# Side-chain changes in a nanobody directed at the CheA HPt domain

A protein surface built from helices can set hydrophobic side chains, exposed backbone and charged groups within a short distance of one another. A binder has to fit that relief closely while compensating any polar group that it takes out of water. The HPt domain of the chemotaxis protein CheA from Cereibacter sphaeroides posed this problem for a nanobody (VHH) of 118 residues.

Target sequence: MDQSDIRSAFFVECEDLMEALNEGLDRIEDTLDDGHDDETVNAVFRAVHSIKGGAGAFKLDALVRFAHQFETTLDALRAGRVSADPPLLALLHKAADRLSDLLQAA

Starting nanobody: QVQLVESGGGMVQPGGSLRLSCAASGFTIRDNFMSWVRRAPGKGPEWVSTIIGDEGTTNYADSVKGRFTISRDNAKNTLYLQMNSLKPEDTALYYCAALDYDRGELHWGQGTQVTVSS

Predicted complex (target, then binder):
């Protein structure tokens, strides 16, 4: 079964997922002084989770491996095991850039 | 454990309508990438439509835009394809496909036959 059209549709969806991810990171960064924005953190986590899952279905191992690392860090933030601060947000933005690069190379 | 079961296919005359269903079990269709794909006689698979995300964002192949509508009922865990103004070229075996984000797997149903003929 030729899956190329479904895979292409998934990569188009990844553009929307990356937009949601970057907007969410910007919102978290903008509200650091206001405390917790659990809804936005969950949205960011789900975007990365969806990219990981789709990458797994198409056996894109490098993308799966990186998305998993990103997801693990986001889960720690979601669970309160790490605090949202400027150094963490800088790291998360770099991770989003890397994830975008991996999506383009796939 | 994961299963997609299509139904609702049949024979109709040109201009007619059919509604396809795809009942999912073993995973939840909410938030997942759900798709309809068809295979016409002697041809390879052709993507038809996709519904994605919690918002239910939809996309369609140009050949079916304005005639087909994808939808889902999350409470029944079921995907639908409403097909109106059917043409002979819509004759195909229609498959439901699911990109199961939690498992990292692409699942397929067995297909349901749609035949549009005088």
């Amino acid at each position: 079964m030729d899956q190329s059209d479904i895979r292409s549709a998934f990569f188009v969806e990844c553009e929307d997922l990356m937009e949601a991810l970057n907007e969410g990171l910007d919102r978290i960064e903008d509200t650091l002084d206001d405390g917790h924005d659990d809804e936005t953190v969950n949205a960011v986590f789900r975007a990365v989770h969806s990219i990981k899952g789709g990458a797994g279905a198409f056996k894109l191992d490098a993308l799966v491996r990186f998305a998993h690392q990103f997801e693990t860090t986001l889960d720690a933030l979601r669970a309160g095991r790490v605090s949202a601060d400027p150094p963490l947000l800088a790291l998360l933005h770099k991770a989003a850039d890397r994830l975008s690069d991996l999506l383009q190379a796939a | 454990q994961v299963q997609l079961v299509e139904s609702g296919g049949g024979m109709v005359q040109p201009g007619g309508s059919l509604r396809l269903s795809c009942a999912a079990s073993g995973f939840t269709i909410r938030d997942n990438f759900m798709s309809w794909v068809r295979r016409a006689p002697g041809k390879g698979p052709e993507w038809v439509s996709t519904i994605i995300g919690d918002e239910g964002t939809t996309n369609y192949a140009d050949s079916v835009k304005g005639r087909f509508t994808i939808s889902r009922d999350n409470a029944k865990n079921t995907l639908y394809l409403q097909m109106n103004s059917l043409k002979p070229e819509d004759t195909a075996l229609y498959y439901c496909a699911a990109l199961d984000y939690d498992r990292g797997e692409l699942h397929w149903g067995q297909g349901t036959q749609v035949t549009v003929s005088s």

All structures and effects on binding were computed rather than measured, and they may be mistaken. Residues are numbered sequentially along each chain, without an antibody numbering scheme. Each round changed the working design, meaning the best nanobody up to that point.

## 1. p.Ser35Trp/p.Asp102Ala

With p.Ser35Trp/p.Asp102Ala, predicted binding stayed as poor as at the start. The pair added a large ring to CDR1 and removed a carboxylate from CDR3. Neither the starting nanobody nor the variant could be placed reliably on the target, and the changes were dropped.

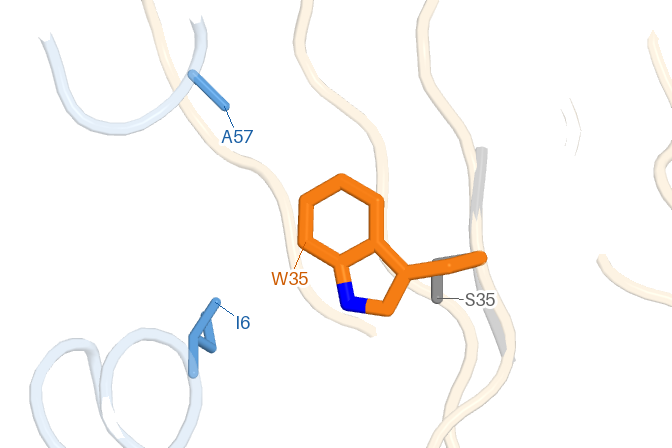
The p.Ser35Trp change near target Ile6 and Ala57, with the old binder overlaid on the new pose, the old side chain gray, the new one orange and target residues blue. The close-ups each come from a single predicted structure, whose polar contacts are dashed; the discussion ignores those that don't recur across predictions.

## 2. p.Tyr101Leu

The CDR3 change p.Tyr101Leu left predicted binding equally poor. Exchanging a phenol for an aliphatic side chain yielded no trustworthy pose to interpret, so the starting nanobody remained the working design.

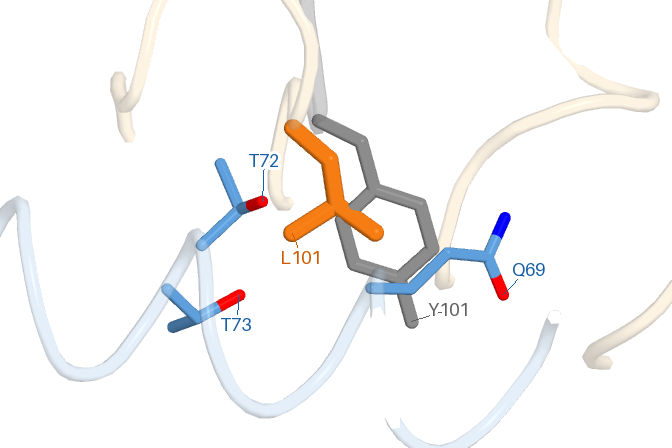
The p.Tyr101Leu change with target Gln69, Thr72 and Thr73, the old binder overlaid on the new pose.

## 3. p.Ile52Thr/p.Leu99Ile

Predicted binding became far stronger with p.Ile52Thr/p.Leu99Ile, and both changes were carried forward. A credible pose emerged, in which CDR2 Thr52 lay against target Glu13 and hydrogen-bonded to it, while CDR3 Ile99 rested on target Phe10 and Phe58. A smaller, polar residue beside a carboxylate and a branched hydrocarbon against aromatic rings both made chemical sense, but this round could not separate their contributions.

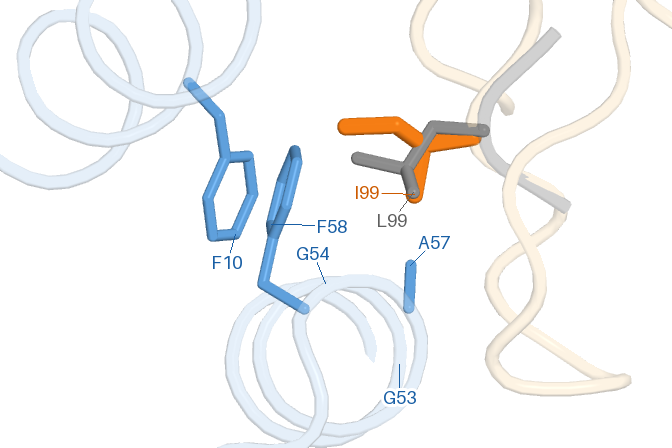
The p.Leu99Ile change with target Phe10, Gly53, Gly54, Ala57 and Phe58.

## 4. p.Tyr101Phe

The change p.Tyr101Phe made predicted binding far weaker and was discarded. Like tyrosine, phenylalanine covered target Phe10, Ser50, Gly53 and Gly54. Elsewhere, binder Thr52 lost its hydrogen bond to target Glu13, and framework contacts with the target's N-terminus were rearranged. The hydroxyl may have helped to set the pose, although the unchanged local contacts did not explain so large an effect.

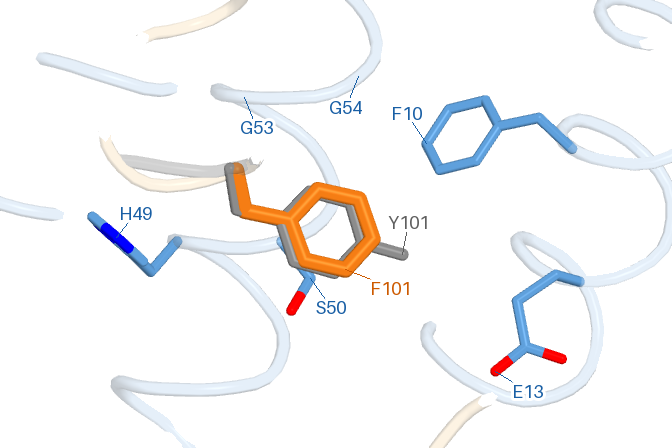
The p.Tyr101Phe change with target Phe10, Glu13, His49, Ser50, Gly53 and Gly54.

## 5. p.Tyr101Lys

Under p.Tyr101Lys, predicted binding was far weaker, and tyrosine stayed. Its ring had lain over target Phe10 and the small residues Ser50, Gly53 and Gly54, whereas the lysine variant had no dependable pose. Glycines leave a flat stretch on a helix, which probably suited a ring better than a flexible, charged chain.

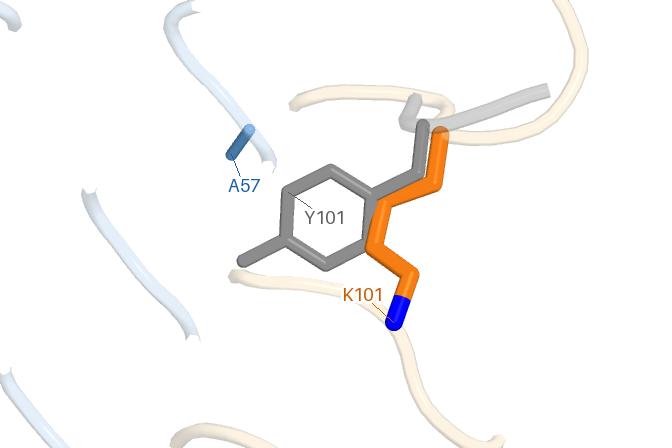
The p.Tyr101Lys change near target Ala57, the old binder overlaid on the new pose.

## 6. p.Leu106Phe

In CDR3, p.Leu106Phe gave much weaker predicted binding and was not kept. Leucine had touched target Gln3 and Ile6; phenylalanine retained these and also reached target Ala57 and Phe58. The added contacts did not account for the loss, though the rigid ring may have been an awkward fit.

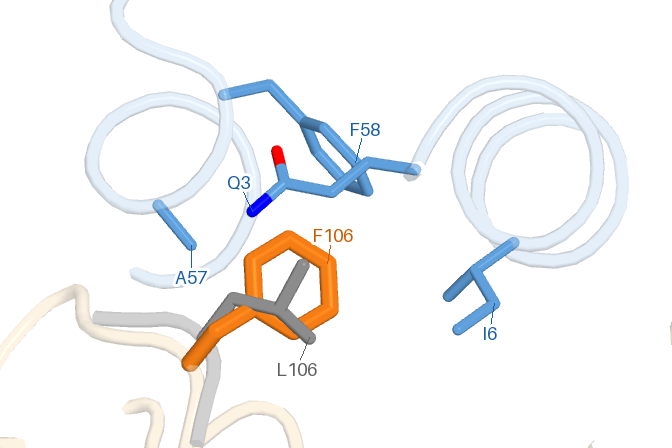
The p.Leu106Phe change with target Gln3, Ile6, Ala57 and Phe58.

## 7. p.Thr52Ile

The reversion p.Thr52Ile left predicted binding far weaker, so threonine was retained. Isoleucine still met target Glu13 but could not hydrogen-bond to it. Binder Phe33, Trp47 and Tyr101 lost contact with target Glu13, Ala9 and Phe10, respectively, and a new salt bridge from binder Asp31 to target Arg46 did not compensate. Position 52 therefore mattered by itself, perhaps because a bulky hydrocarbon beside the glutamate displaced its neighbours.

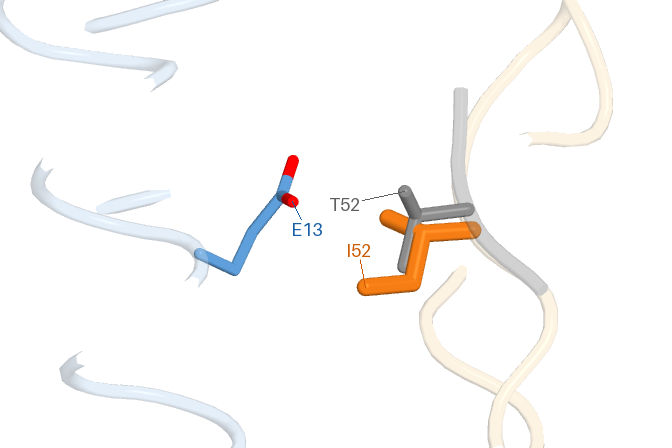
The p.Thr52Ile change beside target Glu13.

## 8. p.Phe33Trp/p.Gly104Phe

Together, p.Phe33Trp/p.Gly104Phe made predicted binding far weaker, and neither was adopted. CDR1 Phe33 had contacted target Ile6, Ala9, Phe10 and Glu13, and CDR3 Gly104 had shared a backbone-to-backbone hydrogen bond with target Ala57. The variant could not be positioned reliably. Added bulk may have prevented that close backbone approach, but either change could have been responsible.

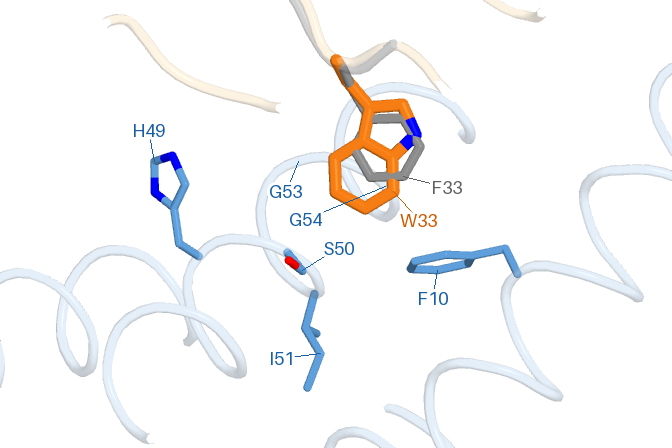
The p.Phe33Trp change with target Phe10, His49, Ser50, Ile51, Gly53 and Gly54, the old binder overlaid on the new pose.

## 9. p.Thr28Ser

Predicted binding was essentially unchanged by p.Thr28Ser, which was not carried forward. Neither residue at this CDR1 position engaged the target consistently, so the missing methyl group probably mattered little.

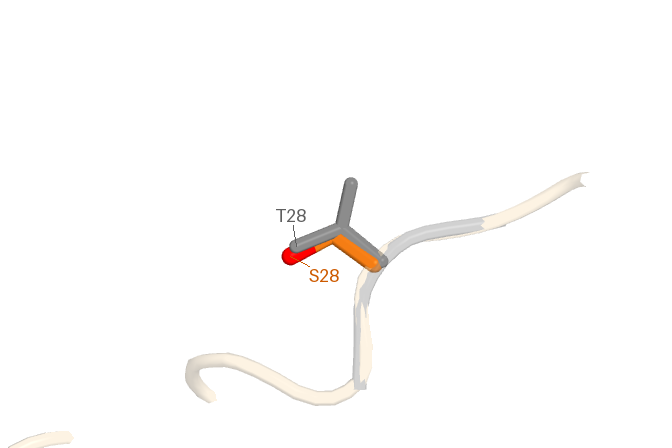
The p.Thr28Ser change, with no target residue near enough to draw.

## 10. p.Thr57Arg

The change p.Thr57Arg made predicted binding slightly stronger and entered the working design. Threonine at this CDR2 position had made no lasting contact, whereas arginine formed salt bridges with target Glu13 and Asp16 and leaned against the latter. Its length and positive charge appeared to suit this acidic patch. The cost of taking charges out of water may have limited the gain.

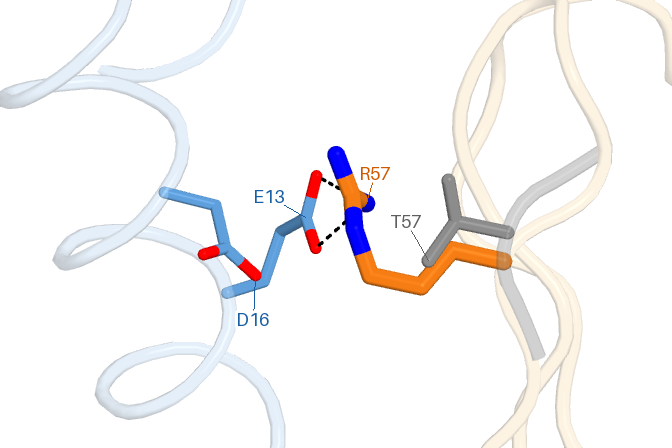
The p.Thr57Arg change with target Glu13 and Asp16.

## 11. p.Thr52Ala

With p.Thr52Ala, predicted binding grew slightly stronger, and alanine joined Arg57 and Ile99 in the working design. It stayed against target Glu13 while giving up the hydrogen bond. That bond was thus dispensable, at least with binder Arg57 pairing with the same carboxylate. Taken together, isoleucine, threonine and alanine suggested that small size mattered more here than polarity.

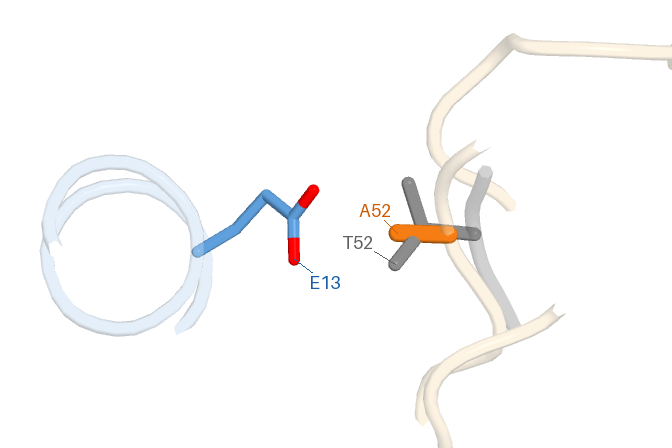
The p.Thr52Ala change beside target Glu13.

## 12. p.Phe33His/p.Asp102Leu

The pair p.Phe33His/p.Asp102Leu produced far weaker predicted binding and was rejected. Binder Phe33 had covered target Ala9, Phe10 and Glu13, and binder Asp102 had hydrogen-bonded to target His49; afterwards no reliable pose remained. Histidine made the ring smaller and more polar, and leucine removed a hydrogen-bonding group, so either or both could have caused the loss.

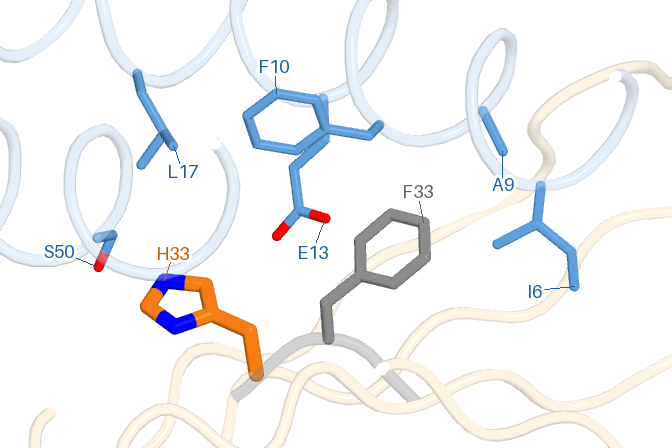
The p.Phe33His change with target Ile6, Ala9, Phe10, Glu13, Leu17 and Ser50.

## 13. p.Ile99Val

After p.Ile99Val, predicted binding was about the same, and isoleucine stayed. Valine kept the contact with target Phe58 but no longer reached target Phe10, while binder Trp47 gained a backbone hydrogen bond with target Asp5. Such adjustments may have offset the shorter side chain.

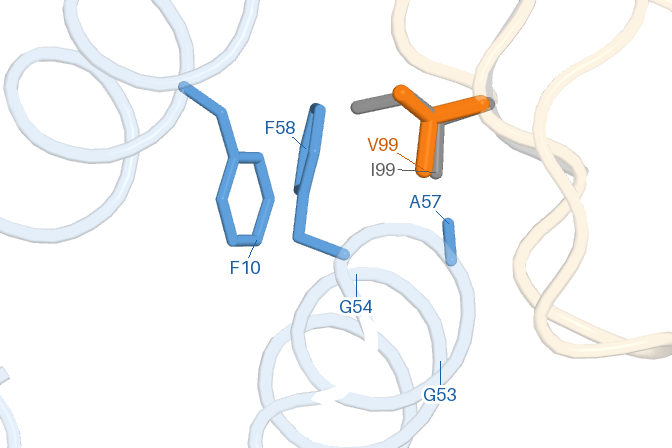
The p.Ile99Val change with target Phe10, Gly53, Gly54, Ala57 and Phe58.

## 14. p.Asp100Leu

The change p.Asp100Leu made no appreciable difference to predicted binding and was set aside. Although flanked by CDR3 residues that touched the target, position 100 had no persistent contact before or after, which probably explained its indifference to charge.

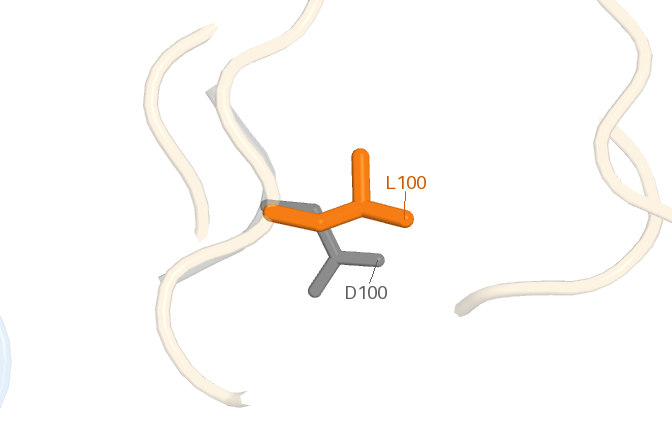
The p.Asp100Leu change, with no target residue near enough to draw.

## 15. p.Phe33Trp

On its own, p.Phe33Trp left predicted binding about level, and phenylalanine was kept. Tryptophan preserved contact with target Ala9, Phe10 and Glu13 and added target Ile6, while some framework contacts near the target's N-terminus disappeared. This tolerance pointed to p.Gly104Phe as the likelier cause of the loss in round 8, although the working design had since changed.

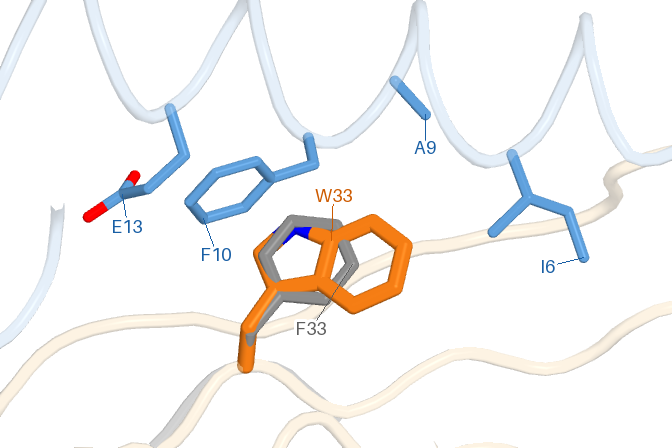
The p.Phe33Trp change with target Ile6, Ala9, Phe10 and Glu13.

## 16. p.Phe33Met

With p.Phe33Met, predicted binding was weaker, and the change was dropped. Methionine touched target Ala9 and Phe10 but not Glu13. That glutamate also lost its contact with binder Ala52 and its salt bridge with binder Arg57. It gained a hydrogen bond to the backbone of binder Gly53 but sat near the like charge of binder Asp54. A broad aromatic ring may have helped to hold it in a favorable position.

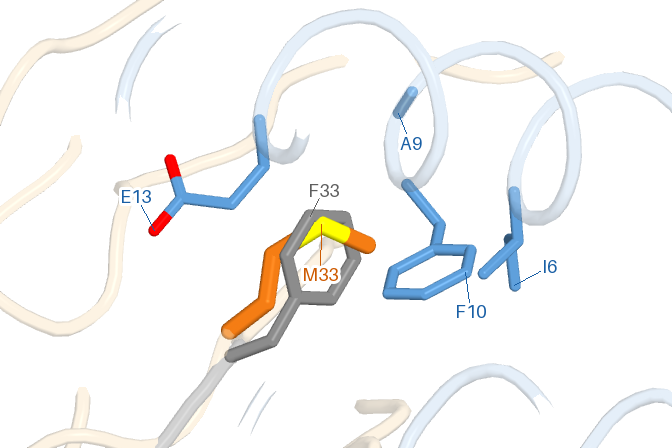
The p.Phe33Met change with target Ile6, Ala9, Phe10 and Glu13.

## 17. p.Glu105Met

The CDR3 change p.Glu105Met scarcely moved predicted binding and was not adopted. Both side chains only grazed target Gly53 and Ala57, consistent with a peripheral position where charge mattered little.

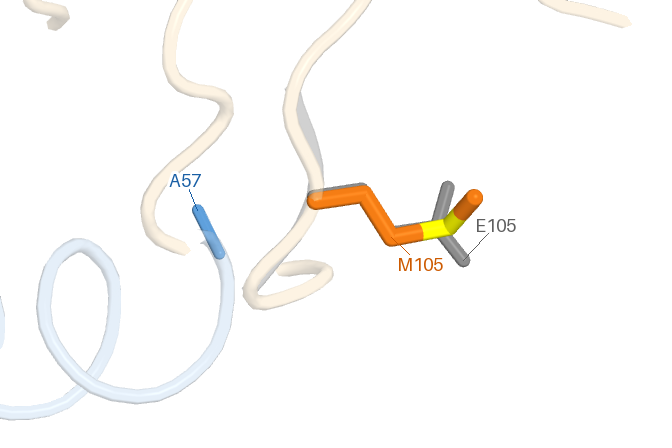
The p.Glu105Met change near target Ala57.

## The resulting design and the target's preferences

The best design was that of round 11, which differed from the start by p.Ile52Ala/p.Thr57Arg/p.Leu99Ile. Its predicted binding was far stronger than the starting nanobody's, and its interface was modelled with confidence.

Final nanobody: QVQLVESGGGMVQPGGSLRLSCAASGFTIRDNFMSWVRRAPGKGPEWVSTIAGDEGRTNYADSVKGRFTISRDNAKNTLYLQMNSLKPEDTALYYCAAIDYDRGELHWGQGTQVTVSS

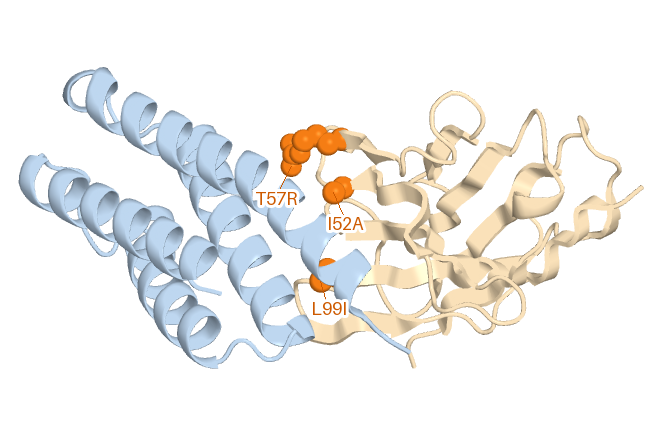
The whole final complex, with the target pale blue, the binder pale orange and the side chains that differ from the start as orange spheres.

The predictions favored a largely hydrophobic centre around target Phe10, supplied by phenylalanine or tryptophan at binder position 33, isoleucine at 99 (or valine, which reached only target Phe58) and specifically tyrosine at 101. Near target Glu13 and Asp16, they favored a small residue at binder position 52 and, modestly, arginine at 57. Binder Asp102 and Gly104 hydrogen-bonded to target His49 and Ala57, though neither was changed alone. The binder's framework residues Val37, Pro45, Trp47, Tyr95 and Trp108 covered the target's N-terminal segment but were never varied.

The changes tried at binder positions 28, 100 and 105 offered no predicted gain. The predictions argued against a bulky isoleucine at 52, methionine at 33, phenylalanine or lysine at 101, phenylalanine in place of leucine at 106 and, less certainly, a large side chain at 104.